Client: The target is a substrate-binding periplasmic protein from unclassified Roseateles, possibly just one domain of it.

Target sequence: MLVAPVVALQMALAPAAPLTVLKLCVSGQPTTPEGIGVFHQRVLAAARPLDLDIEHYAAPRARCLQDTRTGKADALIGVFSPDRQTWLAYPTRNGQLSPDLAVGNIQIRIYRRVGTKVDWDGRNLTGLDGQPLGLKFGSSYGTGLAGLGVPLDERAMTNEQLVAKLIRGRVGAVLLTDEAIQLVSALPSGQIESLPRPYGTMQLYLAVNRDFERTHSDLVQALWASLAEKPERSRR

Starting minibinder: MTKKEKLEEAMFEFFKDREINAETIQEFVDEYINKNTDLNVKVTYKDGSYIVEAKGEVSDFYFIDDALEHLISLV

A model of the two together, with the target as the first chain:
């Protein structure tokens, strides 16, 4: 009689434990040529060894902030802000943020026409040949630019107007973020290029709804630790 | 001129000799947007972000120039 084997087989089929789900709202990030979000990929990779499933959706930044504040989403990728800290939890090391805890960054870049000699070494902008540096009207990263000793053109009201000025040769270079340039429509390839050194950089963190972090603190801390172990290794 | 082009010109002239901050942007939107529409635009600055509310929709910008461009897009 085969009664014992049947009992042993039933014991071997224990069900898998369900995973905790973190709902991630993604906005405004660099993509691979295949259209896959770079910051989103880093979060997925960091979660893979954990008992944590990532469900994601794409939305504008304002929607991600609203959804994460109300708990419709559990996390977003964004800047640190003291006001946001009342409803978002951020990763810290010894009570401090640092760039190595970031998922990634927003870079403010200098763009030139392909074939010009405009150059940025981190301190000096050269090769404009008397043409101005273009900025959007009201640019908040333009306050440090007075020290460069270059003429400024700050009259463009939109990213598209600013890029058009560069292409048409009305300015020698422009400042734009990686996100802003991706939103400019009808940009023919090969006309403009970014300089390799950014003008400025803003760090972006995986920020978690504070109630979710409180309820799942071990998993959230493990996710942040996993993100910090190998920042930028996936860019290879 | 289009509505957007009129608003762009008004924005340039308004801020020609004013500081650009959340308070002066609110003065601008009250004069040139809220008087003429039902958008009820509110602009605040809070902890490194410009927050623009229009018709109950909230937008958040790290940089003031992106907030200004967004205002143009509302008309």
């Amino acid at each position: 009689m085969l009664v014992a084997p049947v009992v042993a087989l039933q014991m071997a089929l224990a069900p898998a434990a369900p995973l905790t789900v973190l709902k991630l709202c993604v906005s405004g990030q660099p993509t691979t040529p295949e259209g896959i979000g770079v910051f989103h990929q880093r979060v997925l990779a960091a979660a893979r060894p954990l008992d944590l499933d990532i469900e994601h959706y794409a939305a504008p930044r304002a929607r991600c902030l609203q959804d994460t504040r109300t708990g419709k989403a559990d996390a977003l990728i964004g800047v640190f802000s003291p006001d946001r800290q009342t409803w978002l939890a951020y990763p810290t090391r010894n009570g401090q943020l640092s760039p190595d805890l970031a998922v990634g960054n927003i870079q403010i870049r200098i763009y030139r026409r392909v074939g010009t000699k405009v150059d940025w070494d981190g301190r000096n902008l050269t090769g404009l040949d008397g043409q101005p540096l273009g900025l959007k009207f009201g640019s908040s990263y333009g306050t440090g630019l007075a020290g460069l000793g270059v003429p400024l053109d700050e009259r463009a009201m939109t990213n598209e107007q600013l890029v058009a000025k560069l292409i048409r040769g009305r300015v020698g270079a422009v400042l734009l973020t990686d996100e802003a340039i991706q939103l400019v429509s009808a940009l023919p390839s090969g006309q403009i290029e970014s300089l390799p050194r950014p003008y400025g950089t803003m760090q972006l963190y995986l920020a978690v709804n504070r109630d979710f972090e409180r309820t799942h603190s071990d998993l959230v801390q493990a996710l942040w630790a996993s993100l910090a172990e190998k920042p930028e290794r996936s860019r290879r | 001129m289009t509505k957007k082009e009129k608003l762009e010109e008004a924005m340039f002239e308004f801020f020609k000799d004013r500081e650009i901050n959340a308070e002066t942007i609110q003065e601008f939107v009250d004069e040139y947007i809220n008087k003429n529409t039902d958008l009820n635009v509110k602009v605040t600055y809070k902890d490194g972000s410009y927050i623009v509310e229009a018709k109950g929709e909230v937008s958040d910008f790290y940089f003031i120039d992106d907030a200004l461009e967004h205002l143009i897009s509302l008309v």

Consultant: Every structure and outcome here reflects a computational prediction, not a laboratory measurement.

Client: What happens with glutamine in place of both Asp60 and Phe63 on the binder, plus threonine in place of Ile64?

Consultant: Asp60 grazes the target's Arg61, Ala62 and Leu65, and Ile64 rests on its Gly138. Phe63, on a loop, nestles among target Ile108, Tyr141, Thr177 and Met202. Predicted binding is far weaker, with no reliable pose, so the starting design remains the incumbent. Losing an aromatic ring from a largely hydrophobic pocket is a plausible cause, though the changes cannot be separated.

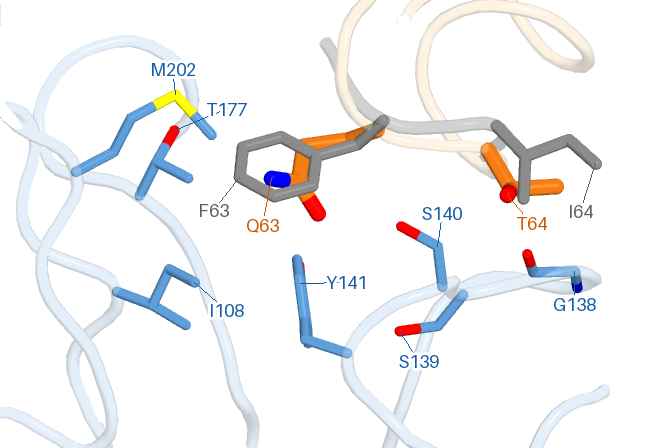
Gln63 and Thr64 overlaid on the earlier pose near target Ile108, Gly138 and Tyr141, with old side chains gray, new ones orange and target residues blue. The close-ups each come from a single predicted structure, whose polar contacts are dashed; some don't hold up in repeat predictions, and the text doesn't count them.

Client: What about proline in place of Glu8, with phenylalanine in place of Tyr62?

Consultant: Glu8, in the binder's first helix, touches target Met157 and hydrogen-bonds to Gln161. Tyr62 lies against target Arg61, Val79, Ile106, Met202 and Leu204. The result is a predicted loss, and the incumbent stays. Pro8 keeps only Met157, while Phe62 keeps everything except Val79. The missing hydrogen bond, helix strain from proline or the lost hydroxyl could each contribute.

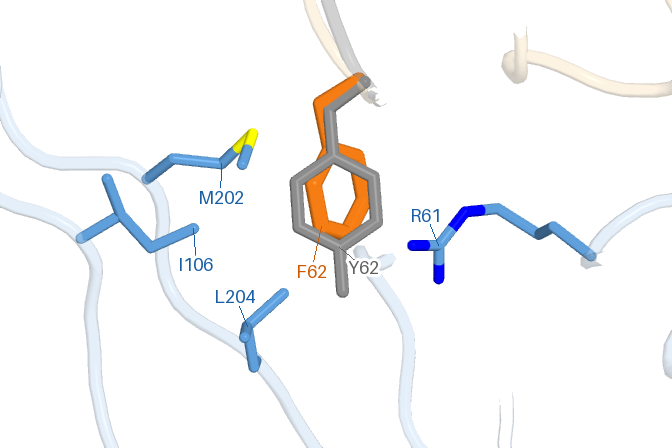
Phe62 near target Arg61, Ile106, Met202 and Leu204, with the old binder overlaid on the new pose.

Client: And aspartate in place of Leu68?

Consultant: Leu68, in the binder's third helix, presses against the target's Phe137. This single change is predicted to be very harmful and is dropped. No dependable pose emerges. Binder Met11, Phe12, Phe15 and Ile20 also gather around Phe137, so aspartate probably puts a charge into a hydrophobic cluster that cannot compensate for it.

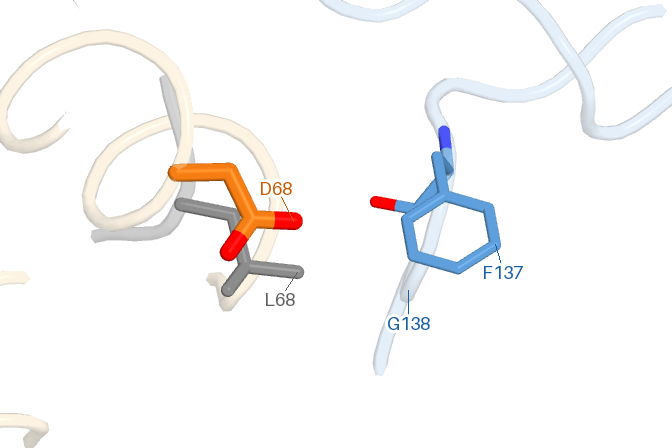
Asp68 overlaid on the earlier pose beside target Phe137 and Gly138.

Client: How does glutamate in place of Asp60 fare?

Consultant: This binder strand residue only brushes target Arg61, Ala62 and Leu65. Predicted binding is reduced, so aspartate stays. Glu60 actually makes closer contact, lying against target Pro60 and Arg61 and hydrogen-bonding to the backbone of Arg61 and Ala62. Those contacts do not explain the loss, and they show that added hydrogen bonds need not improve a design.

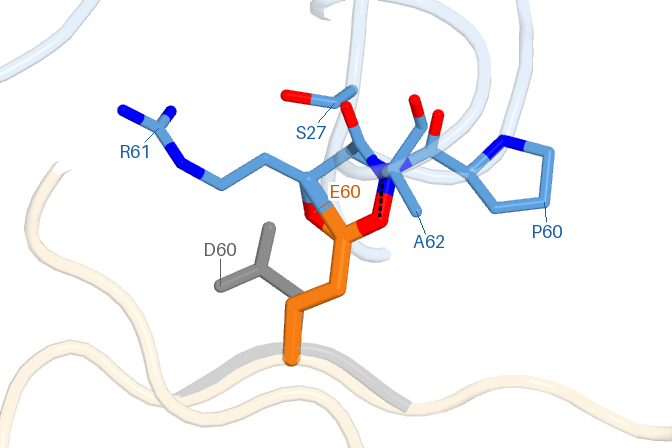
Glu60 near target Pro60, Arg61 and Ala62, with the old binder overlaid on the new pose.

Client: What does glutamate in place of Lys46 do?

Consultant: Lys46, on the binder's first strand, has no lasting contact with the target. Predicted binding is stronger, and this variant becomes the incumbent. Glu46 only skims target Arg84, but binder Asp60 gains a salt bridge to target Arg61, and binder Phe63 now reaches target Ile106. Reversing the charge may suit this arginine-bearing region and let the binder settle better.

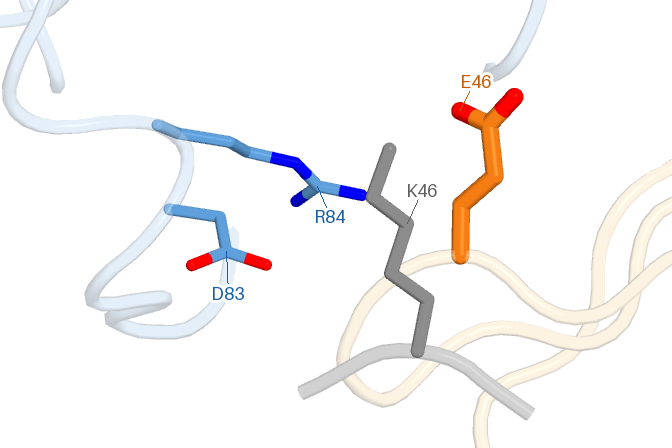
Glutamate in place of Lys46, with target Asp83 and Arg84.

Client: Suppose the binder has methionine in place of Phe15, asparagine in place of Asp65 and proline in place of Leu68?

Consultant: Phe15 and Leu68 both contact the target's Phe137, while Asp65 sits against its Lys136 and Ser139. That brings a large predicted loss and no trustworthy pose, so the incumbent holds. Proline probably disrupts the third helix while the cluster around Phe137 is being altered, though no change is isolated.

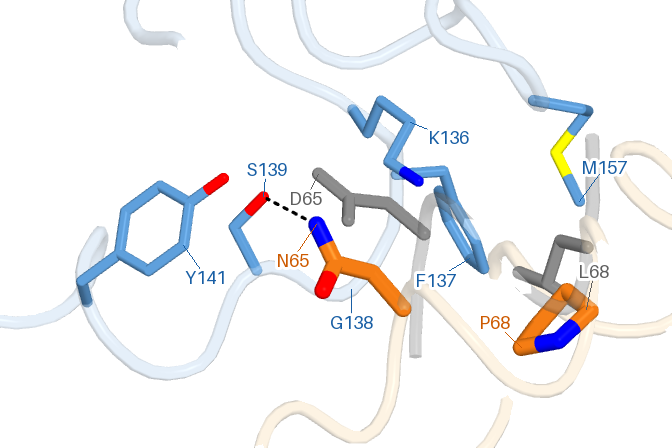
Asn65 and Pro68 with target Lys136, Phe137 and Ser139.

Client: What about glutamate in place of Phe12 and methionine in place of Ser59?

Consultant: The binder's Phe12 touches target Phe137, Arg155 and Met157, and its Ser59 makes no consistent contact. Together the changes give a predicted gain, and both carry forward. Glu12 forms a salt bridge with Arg155, Met59 lies against target Gln29, and binder Asp65 gains a hydrogen bond to target Tyr141. Charge pairing or the added packing could be responsible; either way, position 12 need not be aromatic.

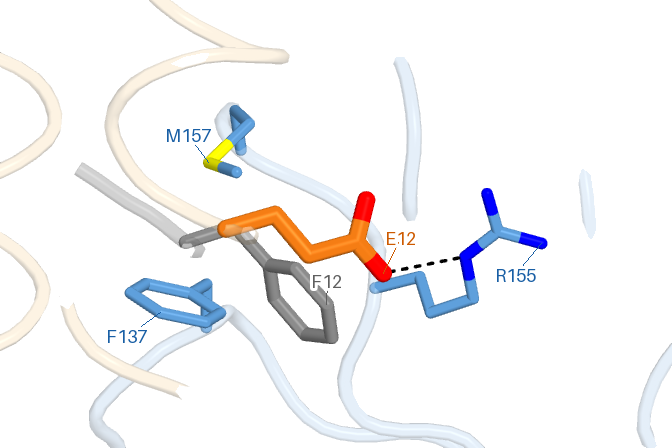
Glutamate in place of Phe12, with target Phe137, Arg155 and Met157.

Client: How about glycine in place of Asp60, leucine in place of Ile64 and serine in place of Asp65?

Consultant: The binder's Asp60 pairs with target Arg61, and Ile64 touches target Gly138. Asp65 meets target Lys136 and Ser139 and hydrogen-bonds to Tyr141. Predicted binding is greatly reduced, and the variant is set aside. Leu64 retains Gly138, but Gly60 merely brushes target Gly28 and Gln29, and Ser65 loses the hydrogen bond. Giving up those polar interactions may be the cost, and glycine may also loosen the strand.

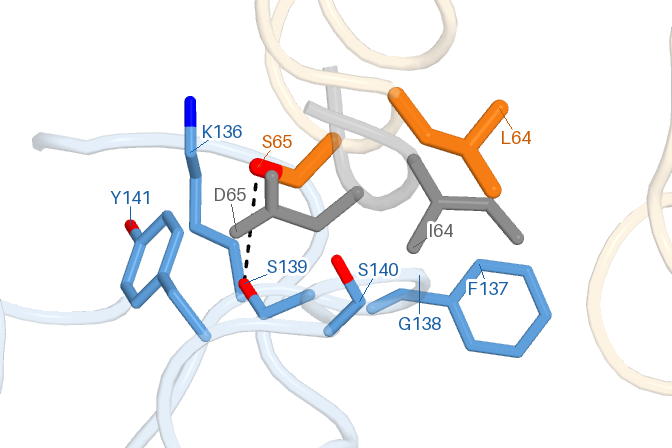
Leu64 and Ser65 with target Lys136, Gly138, Ser139 and Tyr141.

Client: And valine in place of Phe63, threonine in place of Ile64 and isoleucine in place of Asp66?

Consultant: The binder's Phe63 occupies the pocket of target Ile106, Ile108, Tyr141, Thr177 and Met202. Ile64 rests on target Gly138, and Asp66 forms a salt bridge with target Lys136. The combination is predicted to be very harmful, so the incumbent stands. No pose is credible. Valine is probably too small for the pocket, and isoleucine cannot pair with lysine. Both variants lacking Phe63 also carry Thr64, however, so the ring's role remains an inference.

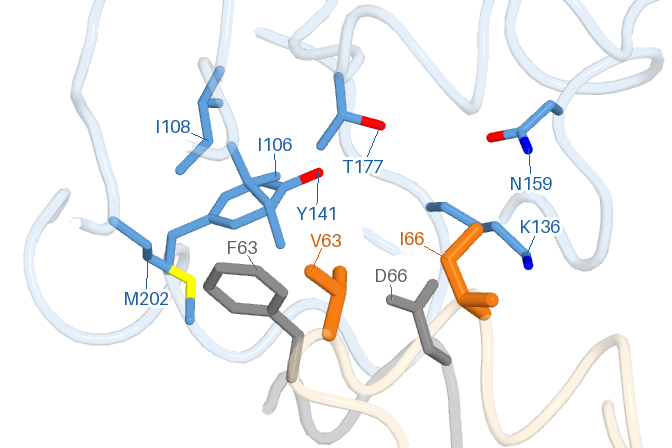
Val63 and Ile66 with target Ile106, Ile108, Lys136, Tyr141 and Met202.

Client: What if it is just glycine in place of Asp60 and serine in place of Asp65?

Consultant: These binder aspartates supply the salt bridge to target Arg61 and the hydrogen bond to target Tyr141, respectively. Predicted binding is much weaker, and both aspartates stay. Gly60 makes no persistent contact, and Ser65 touches only target Lys136. The pair therefore does damage without Leu64, although each one's share is unclear.

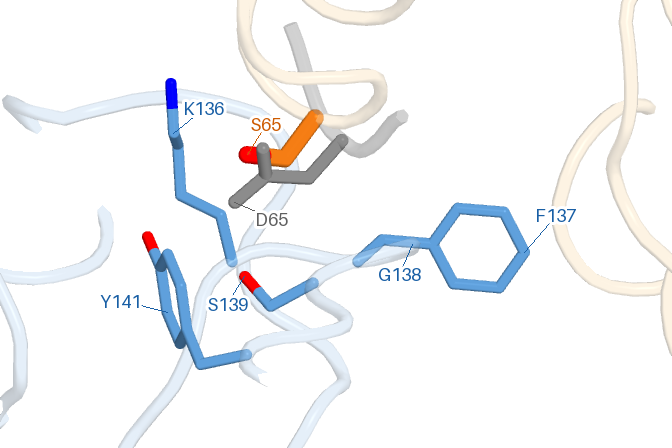
Serine in place of Asp65, with target Lys136, Ser139 and Tyr141.

Client: What comes of methionine in place of Ile20, glutamate in place of Asp47 and tryptophan in place of Asp60?

Consultant: The binder's Ile20 touches target Phe137, while Asp47 and Asp60 form salt bridges with target Arg84 and Arg61. There is a large predicted loss, leaving the incumbent in place. Met20 keeps Phe137 and adds target Gly138, and Glu47 keeps its salt bridge. Trp60 instead lies against target Ser27 and Gly28. Binder Val58 loses target Pro60, and Asp65 loses its hydrogen bond to Tyr141, so the bulky ring may be shifting the binder.

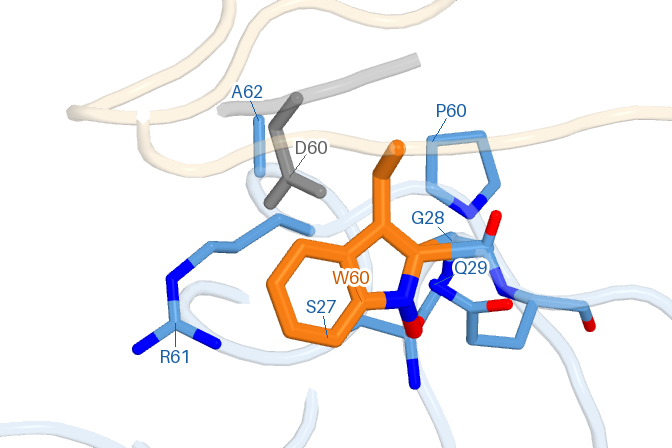
Tryptophan in place of Asp60, with target Ser27, Gly28, Pro60 and Arg61.

Client: How does leucine in place of Glu8 fare alongside serine in place of Asp65?

Consultant: The binder's Glu8 hydrogen-bonds to target Gln161, and its Asp65 to target Tyr141. This pair leaves predicted binding far weaker and is not kept. Leu8 still touches target Met157 and Ser65 still touches target Lys136, but both hydrogen bonds vanish. Hydrophobic contact at position 8 may be a poor substitute for its polar link.

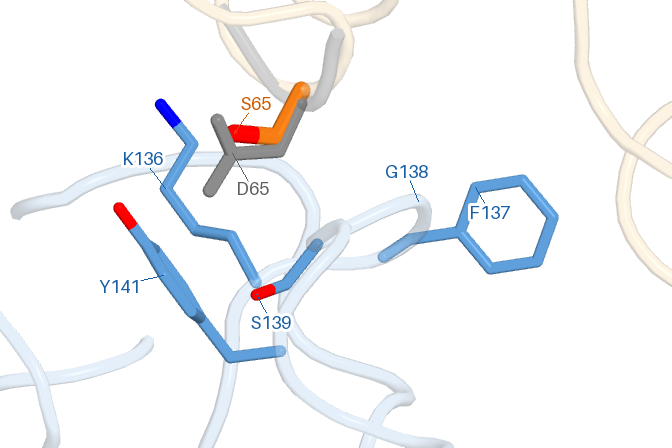
Ser65 beside the target loop from Lys136 to Tyr141.

Client: What about arginine in place of Glu12, serine in place of Ile51 and leucine in place of Ile72?

Consultant: The binder's Glu12 pairs with target Arg155, Ile51 grazes target Ala62, and Ile72 has no regular contact. Predicted binding is improved, making this the new incumbent. Arg12 hydrogen-bonds to the backbone of Arg155 despite their like charges, and both Arg12 and Leu72 lie against target Met157. Ser51 skims target Arg61, which binder Ser49 now contacts, while Asp65 loses its bond to Tyr141. Fuller packing around Met157 may outweigh the losses, though no single change can take the credit.

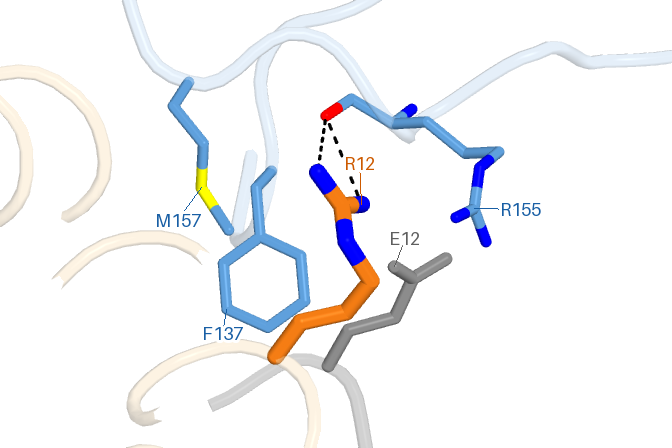
Arginine in place of Glu12, with target Phe137, Arg155 and Met157.

Client: And alanine in place of Met59 with serine in place of Asp65?

Consultant: The binder's Met59 rests on target Gln29 and Pro30, and Asp65 on target Lys136 and Ser139. Predicted binding is essentially unchanged, so the incumbent is retained. Ala59 loses its contacts, Ser65 keeps only Lys136, and binder Ile64 regains target Gly138. Neither original side chain seems essential here. That casts suspicion on the changes at positions 8 and 60 that accompanied Ser65 earlier, although Asp65 then had a hydrogen bond to lose.

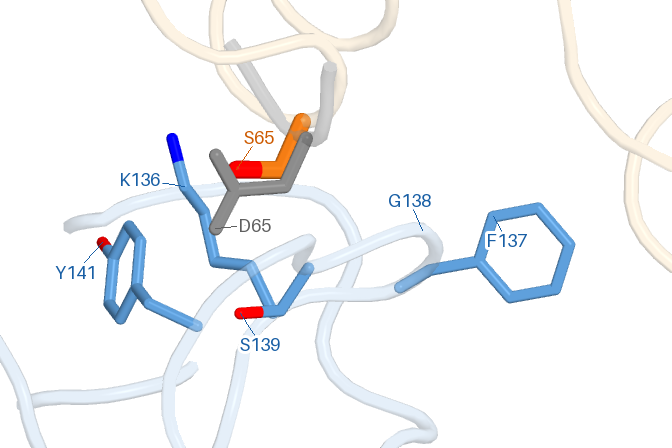
Serine in place of Asp65, near target Lys136, Gly138 and Ser139.

Client: What happens with arginine in place of Lys4 and tryptophan in place of Glu69?

Consultant: The binder's Lys4 just reaches target Thr158. Glu69 also touches Thr158, forms a salt bridge with target Lys136 and hydrogen-bonds to Asn159, including its backbone, despite sitting near the target's Glu160. Predicted binding is sharply reduced, and neither change survives. Arg4 has no stable contact, and Trp69 keeps only Thr158. Losing the glutamate's polar network is the likelier cause, and gains elsewhere, including the return of Asp65's bond to Tyr141, do not compensate.

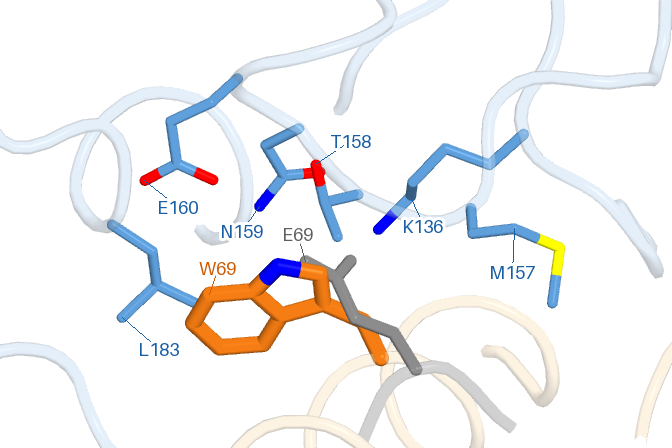
Tryptophan in place of Glu69, with target Lys136, Thr158, Asn159 and Glu160.

Client: What does histidine in place of Glu8 do?

Consultant: The binder's Glu8 still touches target Met157 and hydrogen-bonds to Gln161. On its own, this change is predicted to be very harmful, so glutamate stays. His8 keeps only Met157. Binder Arg12 also loses its contacts with target Arg155 and Met157, and Met59 loses target Gln29. Proline, leucine and histidine all forfeit the Gln161 bond, suggesting that it helps position the first helix.

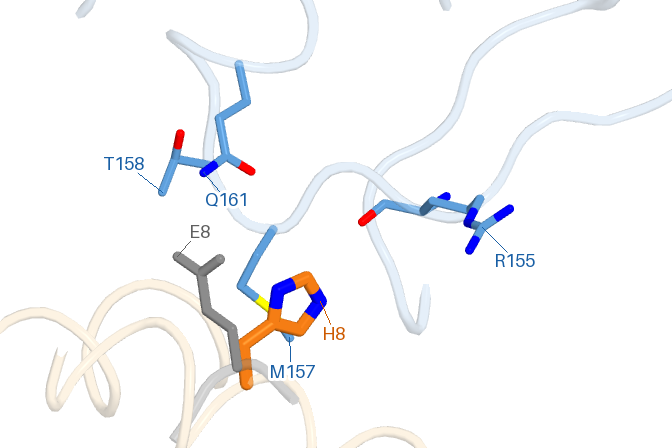
Histidine in place of Glu8, with target Arg155, Met157 and Gln161.

Client: Which design comes out best overall?

Consultant: The incumbent carrying Arg12, Glu46, Ser51, Met59 and Leu72. Its predicted binding is far stronger than the starting design's, and its interface is modelled with confidence.

Final sequence: MTKKEKLEEAMREFFKDREINAETIQEFVDEYINKNTDLNVKVTYEDGSYSVEAKGEVMDFYFIDDALEHLLSLV

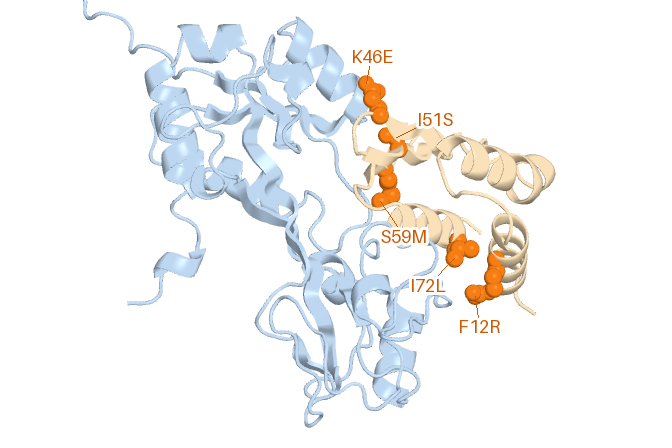
The whole final complex, with the target pale blue, the binder pale orange and side chains that differ from the start as orange spheres.

Client: So what does this target want from a binder?

Consultant: The predictions favor hydrophobic side chains around the target's Phe137 and Met157, supplied by binder Met11, Phe15, Ile20, Leu68 and Leu72, with the clearest evidence for Leu68. They also appear to favor aromatic rings at binder positions 62 and 63, against the target surface formed by Ile106, Ile108, Tyr141, Met202 and Leu204.

Around those patches, they favor acidic binder residues: Glu8 for target Gln161, Asp66 and Glu69 for target Lys136, with Glu69 also reaching Asn159, and Glu46 and Asp47 on the side facing target Arg84. Aspartate is preferred at position 60, even though it ends up against target Ser27 without its salt bridge. Positions 12, 59 and 65 look more tolerant.

The predictions argue against a charge at position 68, proline in the contact helices, smaller side chains at 63, and replacing Glu8 or Glu69 with residues that abandon their hydrogen bonds.